# Designing a nanobody against a Xanthomonadales kinase

The target is a serine/threonine protein kinase from a Xanthomonadales bacterium.

Target sequence: MTDLSLPPGITLGERAGEGRRSVVYRGRFQDKTVAVKVYRPEFVEKYLSRYGVNIATFEMERNRAVFETPGLRPYAAAPVTVVGGGQHALAFVQEFIEGLSLVELGRRDGGLPDSVLVAGSDILREADRAGLYDLDLYYRNILVRERDGQWLPVLHDFNLMPQYRFPPNPFLWLAYRIGLRHKSHRDRRCIAQWHAFSRECG

Starting nanobody, numbered sequentially along the chain: EVQLVESGGGLVQPGGSLRLSCAASGYTISSANMGWYRQAPGKGREFVAAILGSGSTYYADSVKGRFTISRDNSKNTVYLQMNSLRAEDTAVYYCAANRSFTDDNVYWGQGTQVTVSS

A model of the two together, with the target as the first chain:
């Protein structure tokens, strides 16, 4: 908080949310609302020590990789910048998504629209083609917005550490190495949960 | 309380054989992933061999054809038969157990020393 020096044109507004790793503020940039994700110092330090990465920079790079993939761009918040220098970055700034959570939409309508479910399959296919995995597709982490009369899912949380790169134990390390677990494993299970959630709502 | 107790290590000449045992208590190994890892002085811990809950076995390239992992469910024990031993096999050998790939709990033994020296 104390060393937060915003880039020109970004102003910090009201708190929009709070999580285990960060506090999210609504902000402004070039007549657009942005989300400013300010990471708690203990998590910045934890990610550096455990994974050798800065969490804000890591999330920015993951968001950019997804957003710059043409087949995935419709389903991602636009990344803007990180705040702070290099390994000391404390905040990540991205497009603020005005809309509902996937859960809110499903509960409101008694299920998820086909446009959202089809998009889930599209995300899996396009991500695999781009070599992008562990995108944190857990249904509670997904927002939705309406475009051209159809609801589409929007990824905005890009801080999940890829398990195939950072395996939590030596047996998972082995499973990925010998091909018993495909890199898309967790993403596929997450998309299956979108379908299960939709049925539960009905 | 889960315990893995390794035994069977020792000093052996190059070309010799040793059989390592890992006896489990407080833990049923019949459907668990069981493995052997080793650590030489000044090096990181490296994979040697595994026998999965399915019964499938896997080996590091450096030991394939020389080492055999097996499991005796009636004795709740995993074995590593090491043949044609080489100086580079010198290490502390650790038994490891994991209920499933999604289980964060990995149990380790205290290790047994294997020294291959003329």
């Amino acid at each position: 908080m104390t060393d937060l020096s915003l880039p020109p044109g970004i102003t910090l507004g009201e708190r929009a949310g709070e999580g285990r790793r960060s506090v999210v503020y609504r902000g402004r940039f070039q007549d657009k609302t942005v989300a400013v994700k300010v990471y708690r110092p203990e998590f910045v330090e934890k990610y550096l020590s455990r994974y050798g990465v800065n969490i804000a920079t890591f999330e920015m790079e993951r968001n950019r990789a997804v957003f710059e993939t043409p087949g995935l761009r419709p389903y991602a918040a636009a990344p803007v910048t990180v705040v702070g220098g290099g390994q000391h970055a404390l905040a990540f700034v991205q497009e603020f998504i005005e809309g509902l959570s996937l859960v809110e939409l499903g509960r409101r309508d008694g299920g998820l629209p086909d446009s959202v479910l089809v998009a889930g399959s599209d995300i899996l296919r396009e991500a695999d083609r781009a070599g992008l995995y562990d995108l944190d597709l857990y249904y509670r982490n997904i927002l939705v917005r309406e475009r051209d009369g159809q609801w589409l899912p929007v990824l905005h949380d890009f801080n999940l550490m890829p398990q195939y790169r950072f395996p939590p134990n030596p047996f998972l390390w082995l499973a990925y190495r010998i091909g018993l677990r495909h890199k898309s494993h967790r993403d596929r299970r997450c998309i299956a949960q979108w379908h299960a959630f939709s049925r539960e709502c009905g | 309380e889960v315990q893995l107790v390794e035994s069977g290590g020792g000093l052996v000449q190059p070309g010799g054989s040793l059989r390592l045992s890992c006896a489990a208590s407080g833990y049923t190994i019949s459907s668990a992933n069981m493995g052997w890892y080793r650590q030489a002085p000044g090096k990181g811990r490296e994979f040697v061999a595994a026998i999965l809950g399915s019964g499938s076995t896997y080996y590091a390239d450096s030991v394939k054809g020389r080492f055999t992992i097996s499991r005796d469910n009636s004795k709740n024990t995993v074995y590593l038969q090491m043949n044609s031993l080489r100086a580079e096999d010198t290490a502390v050998y650790y038994c490891a157990a994991n209920r499933s790939f999604t289980d964060d709990n990995v149990y380790w033994g205290q290790g047994t020393q294997v020294t291959v020296s003329s």

All structures and binding effects here come from computation, not measurement.

## CDR3 and CDR2

Problem: Would a variant with the CDR3 swaps F101→L, T102→E, D103→E and D104→W be expected to bind less well than the starting nanobody?

Solution: No, better binding is expected. L101 keeps the phenylalanine's contacts with target F171, A175 and L180 and adds L172. Where threonine only grazed target R181, E102 forms a salt bridge with it and a hydrogen bond to H185. Aspartate 104 had no steady partner, but W104 rests against target P168 and L172 and makes a backbone hydrogen bond to N169. E103 stays peripheral, and binder V106 loses target P170. Charge pairing and added nonpolar contact probably help, though no swap is isolated. This variant becomes the current lead.

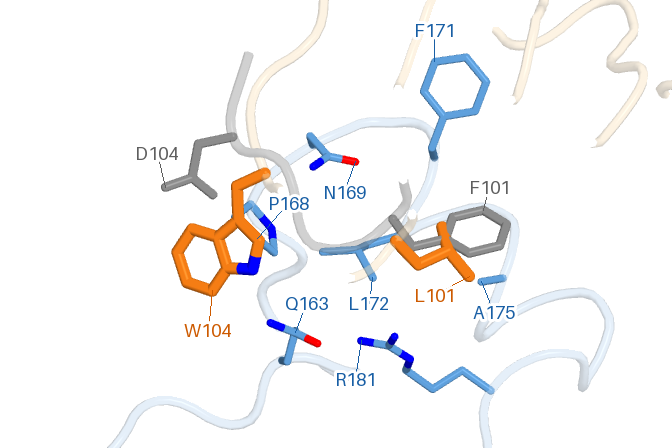
F101→L and D104→W near target P168, N169, F171 and L172, with old side chains gray, new ones orange and target residues blue. Throughout, dashed lines are the polar contacts of just the one model drawn; the discussion ignores those that don't recur across predictions.

Problem: Does Y58→W in CDR2 give better predicted affinity than the current lead has?

Solution: No, predicted affinity is about equal. Either ring leans on target I178, so the larger one seems to find nothing extra. Y58 stays.

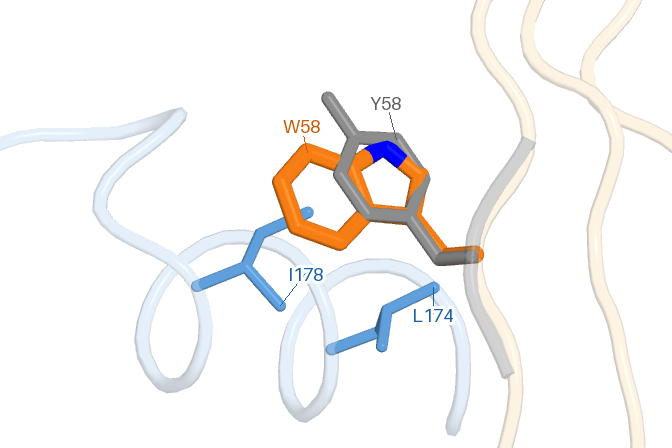
Y58→W beside target L174 and I178.

Problem: Characterise the binding outcome of N98→D, L101→F, E102→D and E103→G in CDR3.

Solution: Predicted binding is severely impaired, and no reliable bound arrangement emerges. In the current lead, N98 and L101 touch target F171, while E102 pairs with R181. A shorter acid might fall short, and glycine might loosen the loop, but the cause is unresolved. The swaps are dropped.

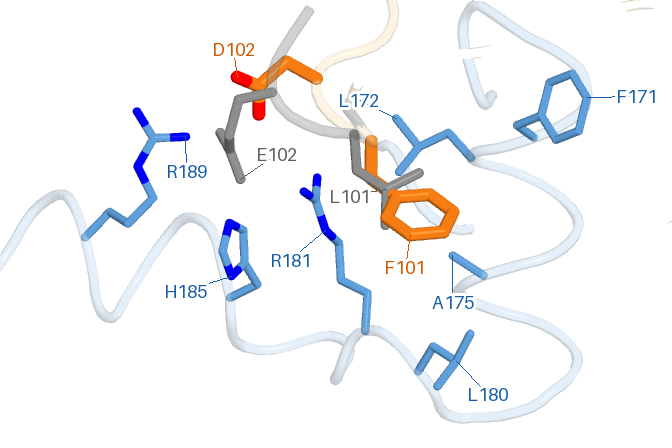
L101→F and E102→D near target F171, L172, R181 and H185.

Problem: Would N98→D, L101→F and E102→D, combined with W104→D, be expected to give weaker binding than the current lead's?

Solution: Yes, weaker binding is predicted. D98 and F101 preserve their predecessors' contacts, but D102 loses target R181 and H185, and D104 loses P168, N169 and L172. Those losses plausibly explain the decline, and the current lead stays.

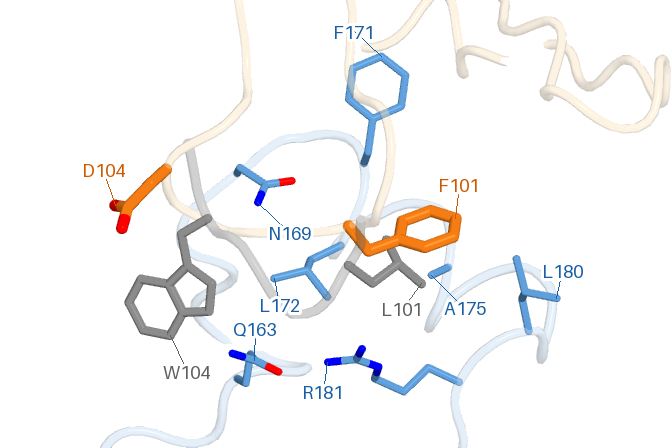
L101→F and W104→D near target N169, F171, L172 and L180.

## Side chains across the three loops

Problem: Do N33→S in CDR1, Y58→S in CDR2, and A96→R and V106→L in CDR3 improve on the current lead's predicted affinity?

Solution: No, predicted affinity is far poorer, and the nanobody cannot be placed with confidence. Binder N33, A96 and V106 all normally meet target F171, and Y58 covers I178. A long, charged arginine may crowd F171, while the serines offer less surface. None is kept.

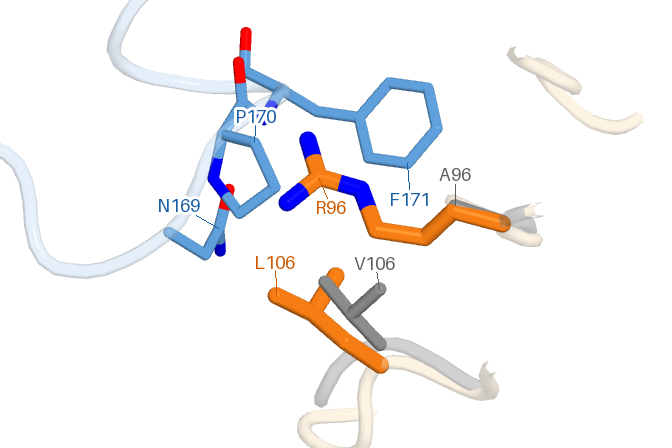
V106→L and A96→R near target N169, P170 and F171, with the variant laid onto the earlier design's pose.

Problem: Characterise the binding outcome of L52→W in CDR2.

Solution: Predicted binding improves. Leucine only brushed target L180, whereas tryptophan spreads over F171, L174, A175, I178 and L180. Its broad ring appears well suited to this hydrophobic, largely helical surface. Elsewhere, binder L101 gains target R181 and framework F47 loses target W173. This lone swap earns the credit and joins the current lead.

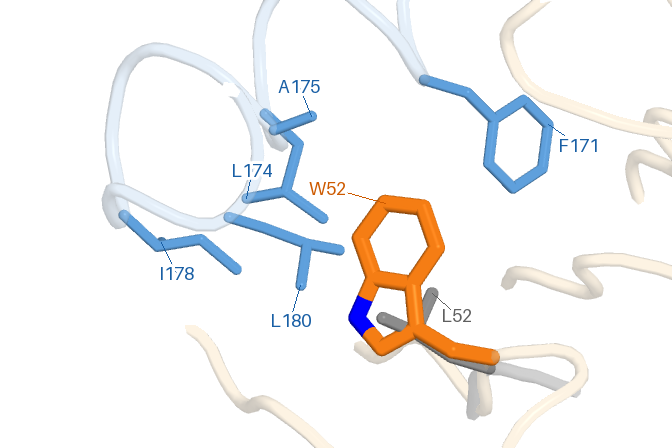
L52→W against target F171, L174, A175, I178 and L180.

Problem: Would a variant with G35→M in CDR1 and A97→L in CDR3 be expected to bind less well than the current lead?

Solution: No, better binding is expected. Glycine hardly reached target F171, but methionine lies against P170, F171 and L174, perhaps filling a gap with its flexible, nonpolar chain. Position 97 only skims F171 before and after. The contacts point to M35, although the swaps are not separated. Both are carried forward.

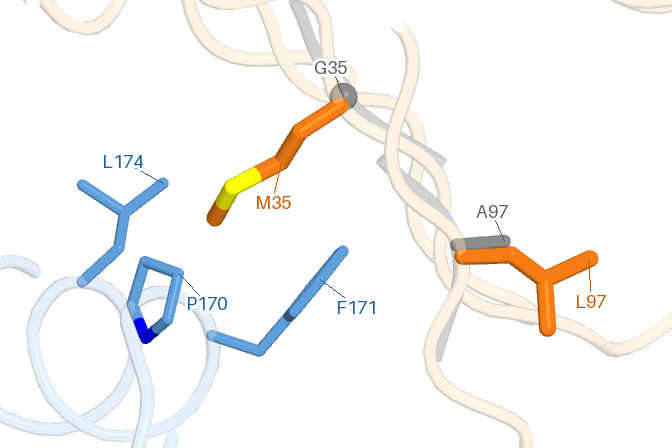
G35→M and A97→L near target P170, F171 and L174.

## CDR1 and CDR3 together

Problem: Do N33→I, N98→W, E102→W and W104→L give better computed affinity than the current lead has?

Solution: No, computed affinity is much poorer, with no trustworthy model of the complex. In the current lead, E102 pairs with both R181 and R189 of the target, which an uncharged tryptophan cannot do. The variant also replaces the ring resting on target P168 and enlarges both asparagines beside F171. Any of these could matter, and all are discarded.

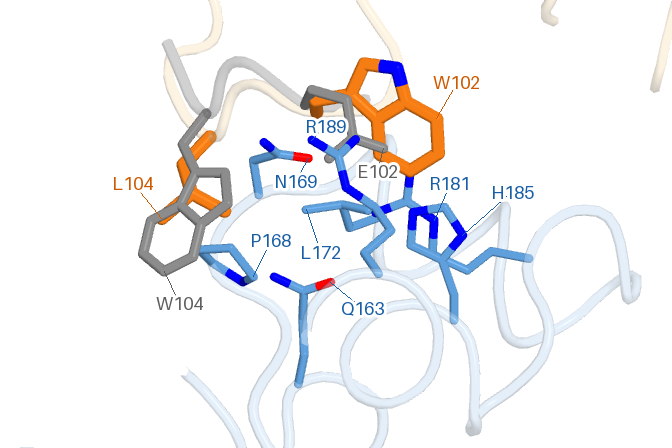
E102→W and W104→L near target P168, R181, H185 and R189, with the variant laid onto the earlier design's pose.

Problem: Characterise the binding outcome of N33→D, L97→I, L101→I and E102→Y.

Solution: Predicted binding is greatly impaired, and the docking is uncertain. Tyrosine removes the charge facing target R181 and R189, while aspartate puts a charge beside nonpolar F171. The isoleucines branch close to the backbone and may reshape CDR3. These remain possibilities, and the current lead is unchanged.

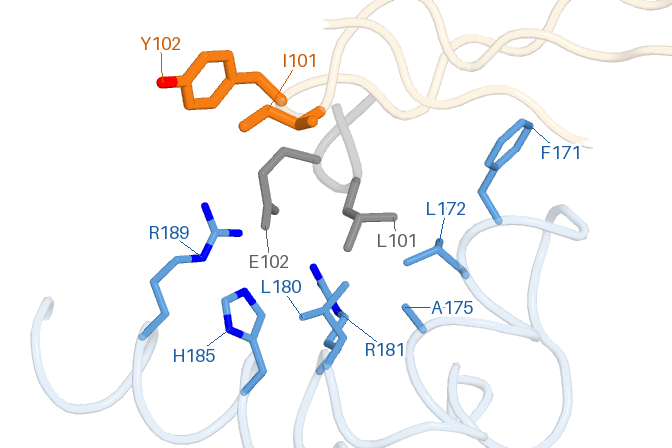
L101→I and E102→Y near target F171, L172, R181 and R189.

Problem: Would A32→S, M35→G, L97→A and E102→D be expected to weaken binding relative to the current lead?

Solution: Yes, weaker binding is expected. G35 gives up target P170 and L174 and scarcely meets F171. D102 keeps the salt bridges to target R181 and R189 but loses the hydrogen bond to H185, so aspartate can reach the arginines in this setting. Positions 32 and 97 contribute little direct contact either way. The lost packing and hydrogen bond may share the blame, and the variant is set aside.

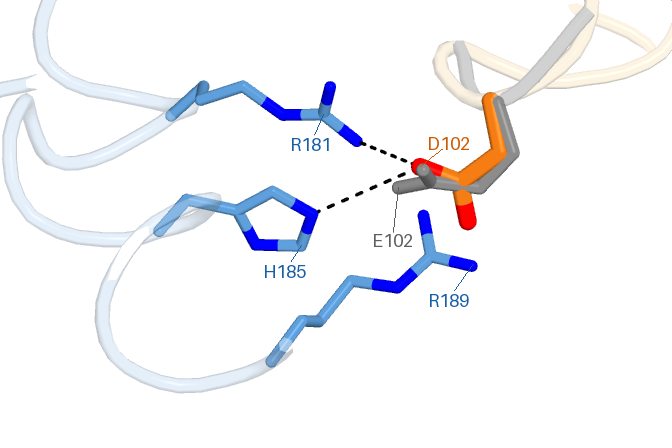
E102→D facing target R181, H185 and R189.

## CDR3 and its CDR2 neighbours

Problem: Does N98→P give better predicted affinity than the current lead has?

Solution: No, predicted affinity is far poorer, and no convincing binding position is found. N98 sits against target F171. Proline restricts the backbone and removes its amide hydrogen, so it may distort CDR3. This swap alone is enough for the decline, and N98 stays.

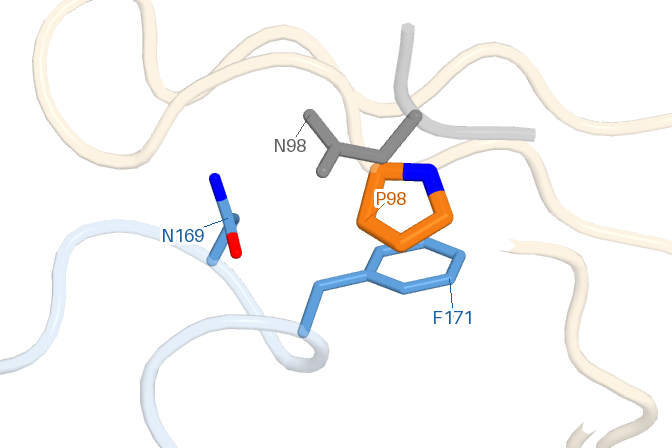
N98→P near target N169 and F171, with the variant laid onto the earlier design's pose.

Problem: Characterise the binding outcome of W52→L, L101→G, E103→G and W104→D.

Solution: Predicted binding is heavily impaired, with no dependable placement. The variant strips away the side chains covering the target from P168 to R181, and its glycines may slacken CDR3. Undoing the favorable W52 probably contributes, but its share is unknown. The current lead stands.

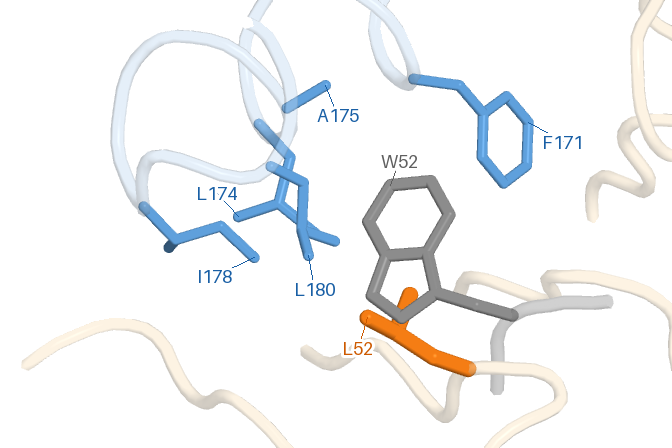
W52→L beside target F171, L174, A175, I178 and L180.

Problem: Would the N98→F and L101→F variant be expected to bind less well than the current lead?

Solution: Yes, much weaker binding is predicted, and the bound geometry is unclear. Both positions border target F171. Phenylalanine at 101 fitted in earlier designs, which casts suspicion on a bulky ring at 98, though F101 might also suit this lead less well. Neither swap is adopted.

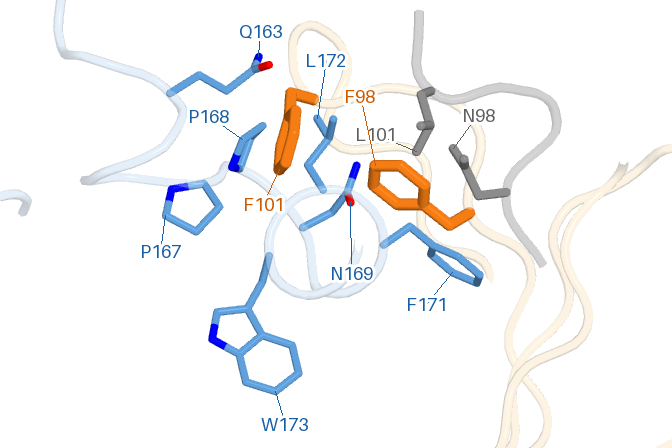
L101→F and N98→F near target N169, F171 and L172, with the variant laid onto the earlier design's pose.

Problem: Do Y58→I and L101→W raise modelled affinity above the current lead's?

Solution: No, modelled affinity is far poorer, without a credible complex. Y58 lies on target L174 and I178, and isoleucine may cover them less well. Tryptophan may be too large for L101's place among target F171, L172, A175 and R181. The effects cannot be separated, and both swaps are rejected.

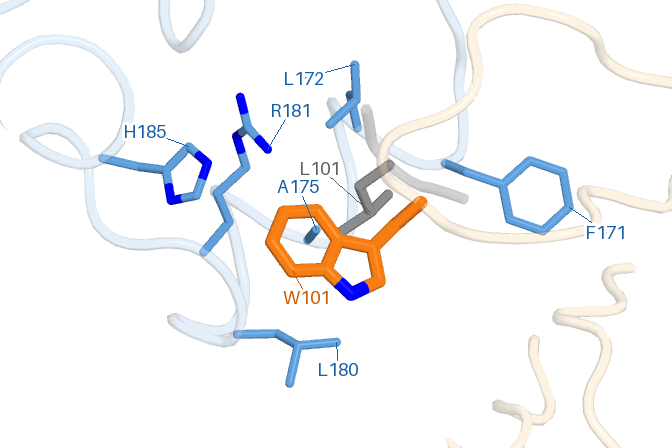
L101→W near target F171, L172, A175 and R181.

Problem: Characterise the binding outcome of N33→L, L97→P, L101→V and W104→L.

Solution: Predicted binding is sharply impaired, and the nanobody's position is in doubt. Smaller side chains at 101 and 104 could lose their hold on target L172 and P168. Proline may bend CDR3, and leucine changes the contact at 33 with target F171. No single cause stands out, and the current lead remains.

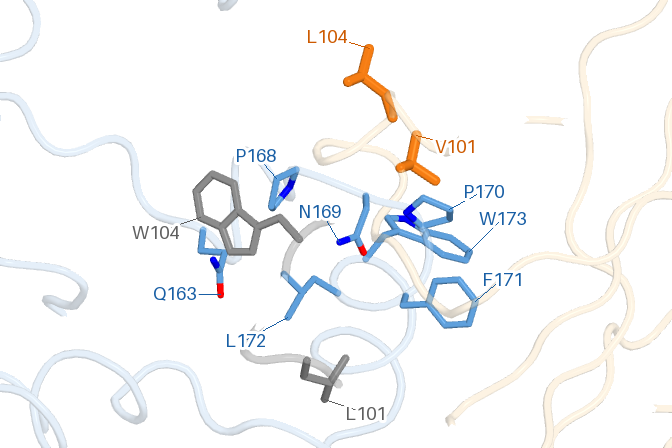
L101→V and W104→L near target P168, N169, F171 and L172, with the variant laid onto the earlier design's pose.

## What this target wants

The best design carries G35→M, L52→W, A97→L, F101→L, T102→E, D103→E and D104→W. It is predicted to bind far better than the starting nanobody, with moderate confidence in the modelled interface.

Final sequence: EVQLVESGGGLVQPGGSLRLSCAASGYTISSANMMWYRQAPGKGREFVAAIWGSGSTYYADSVKGRFTISRDNSKNTVYLQMNSLRAEDTAVYYCALNRSLEEWNVYWGQGTQVTVSS

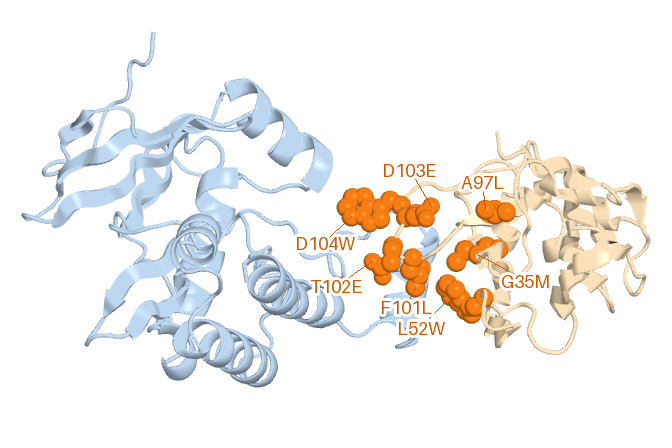
The final complex, with the target pale blue, the binder pale orange and side chains that differ from the start as orange spheres.

The predictions favor broad nonpolar coverage of the target's helix around F171. That means a large aromatic at binder position 52, the best-isolated gain, along with methionine at 35, leucine at 101 and an aromatic at 58. Binder N33, A96, N98 and V106 also surround F171, while framework Y37 and W108 meet target P170, and F47 meets W173 and L174.

Beside this core, the predictions favor tryptophan at binder position 104, against target P168, and glutamate at 102, facing target R181, H185 and R189.

They disfavor proline at binder position 98. Bulky residues at 96 or 98, loss of the charge at 102, and shrinking 101 or 104 also look risky, though that evidence comes only from combined swaps.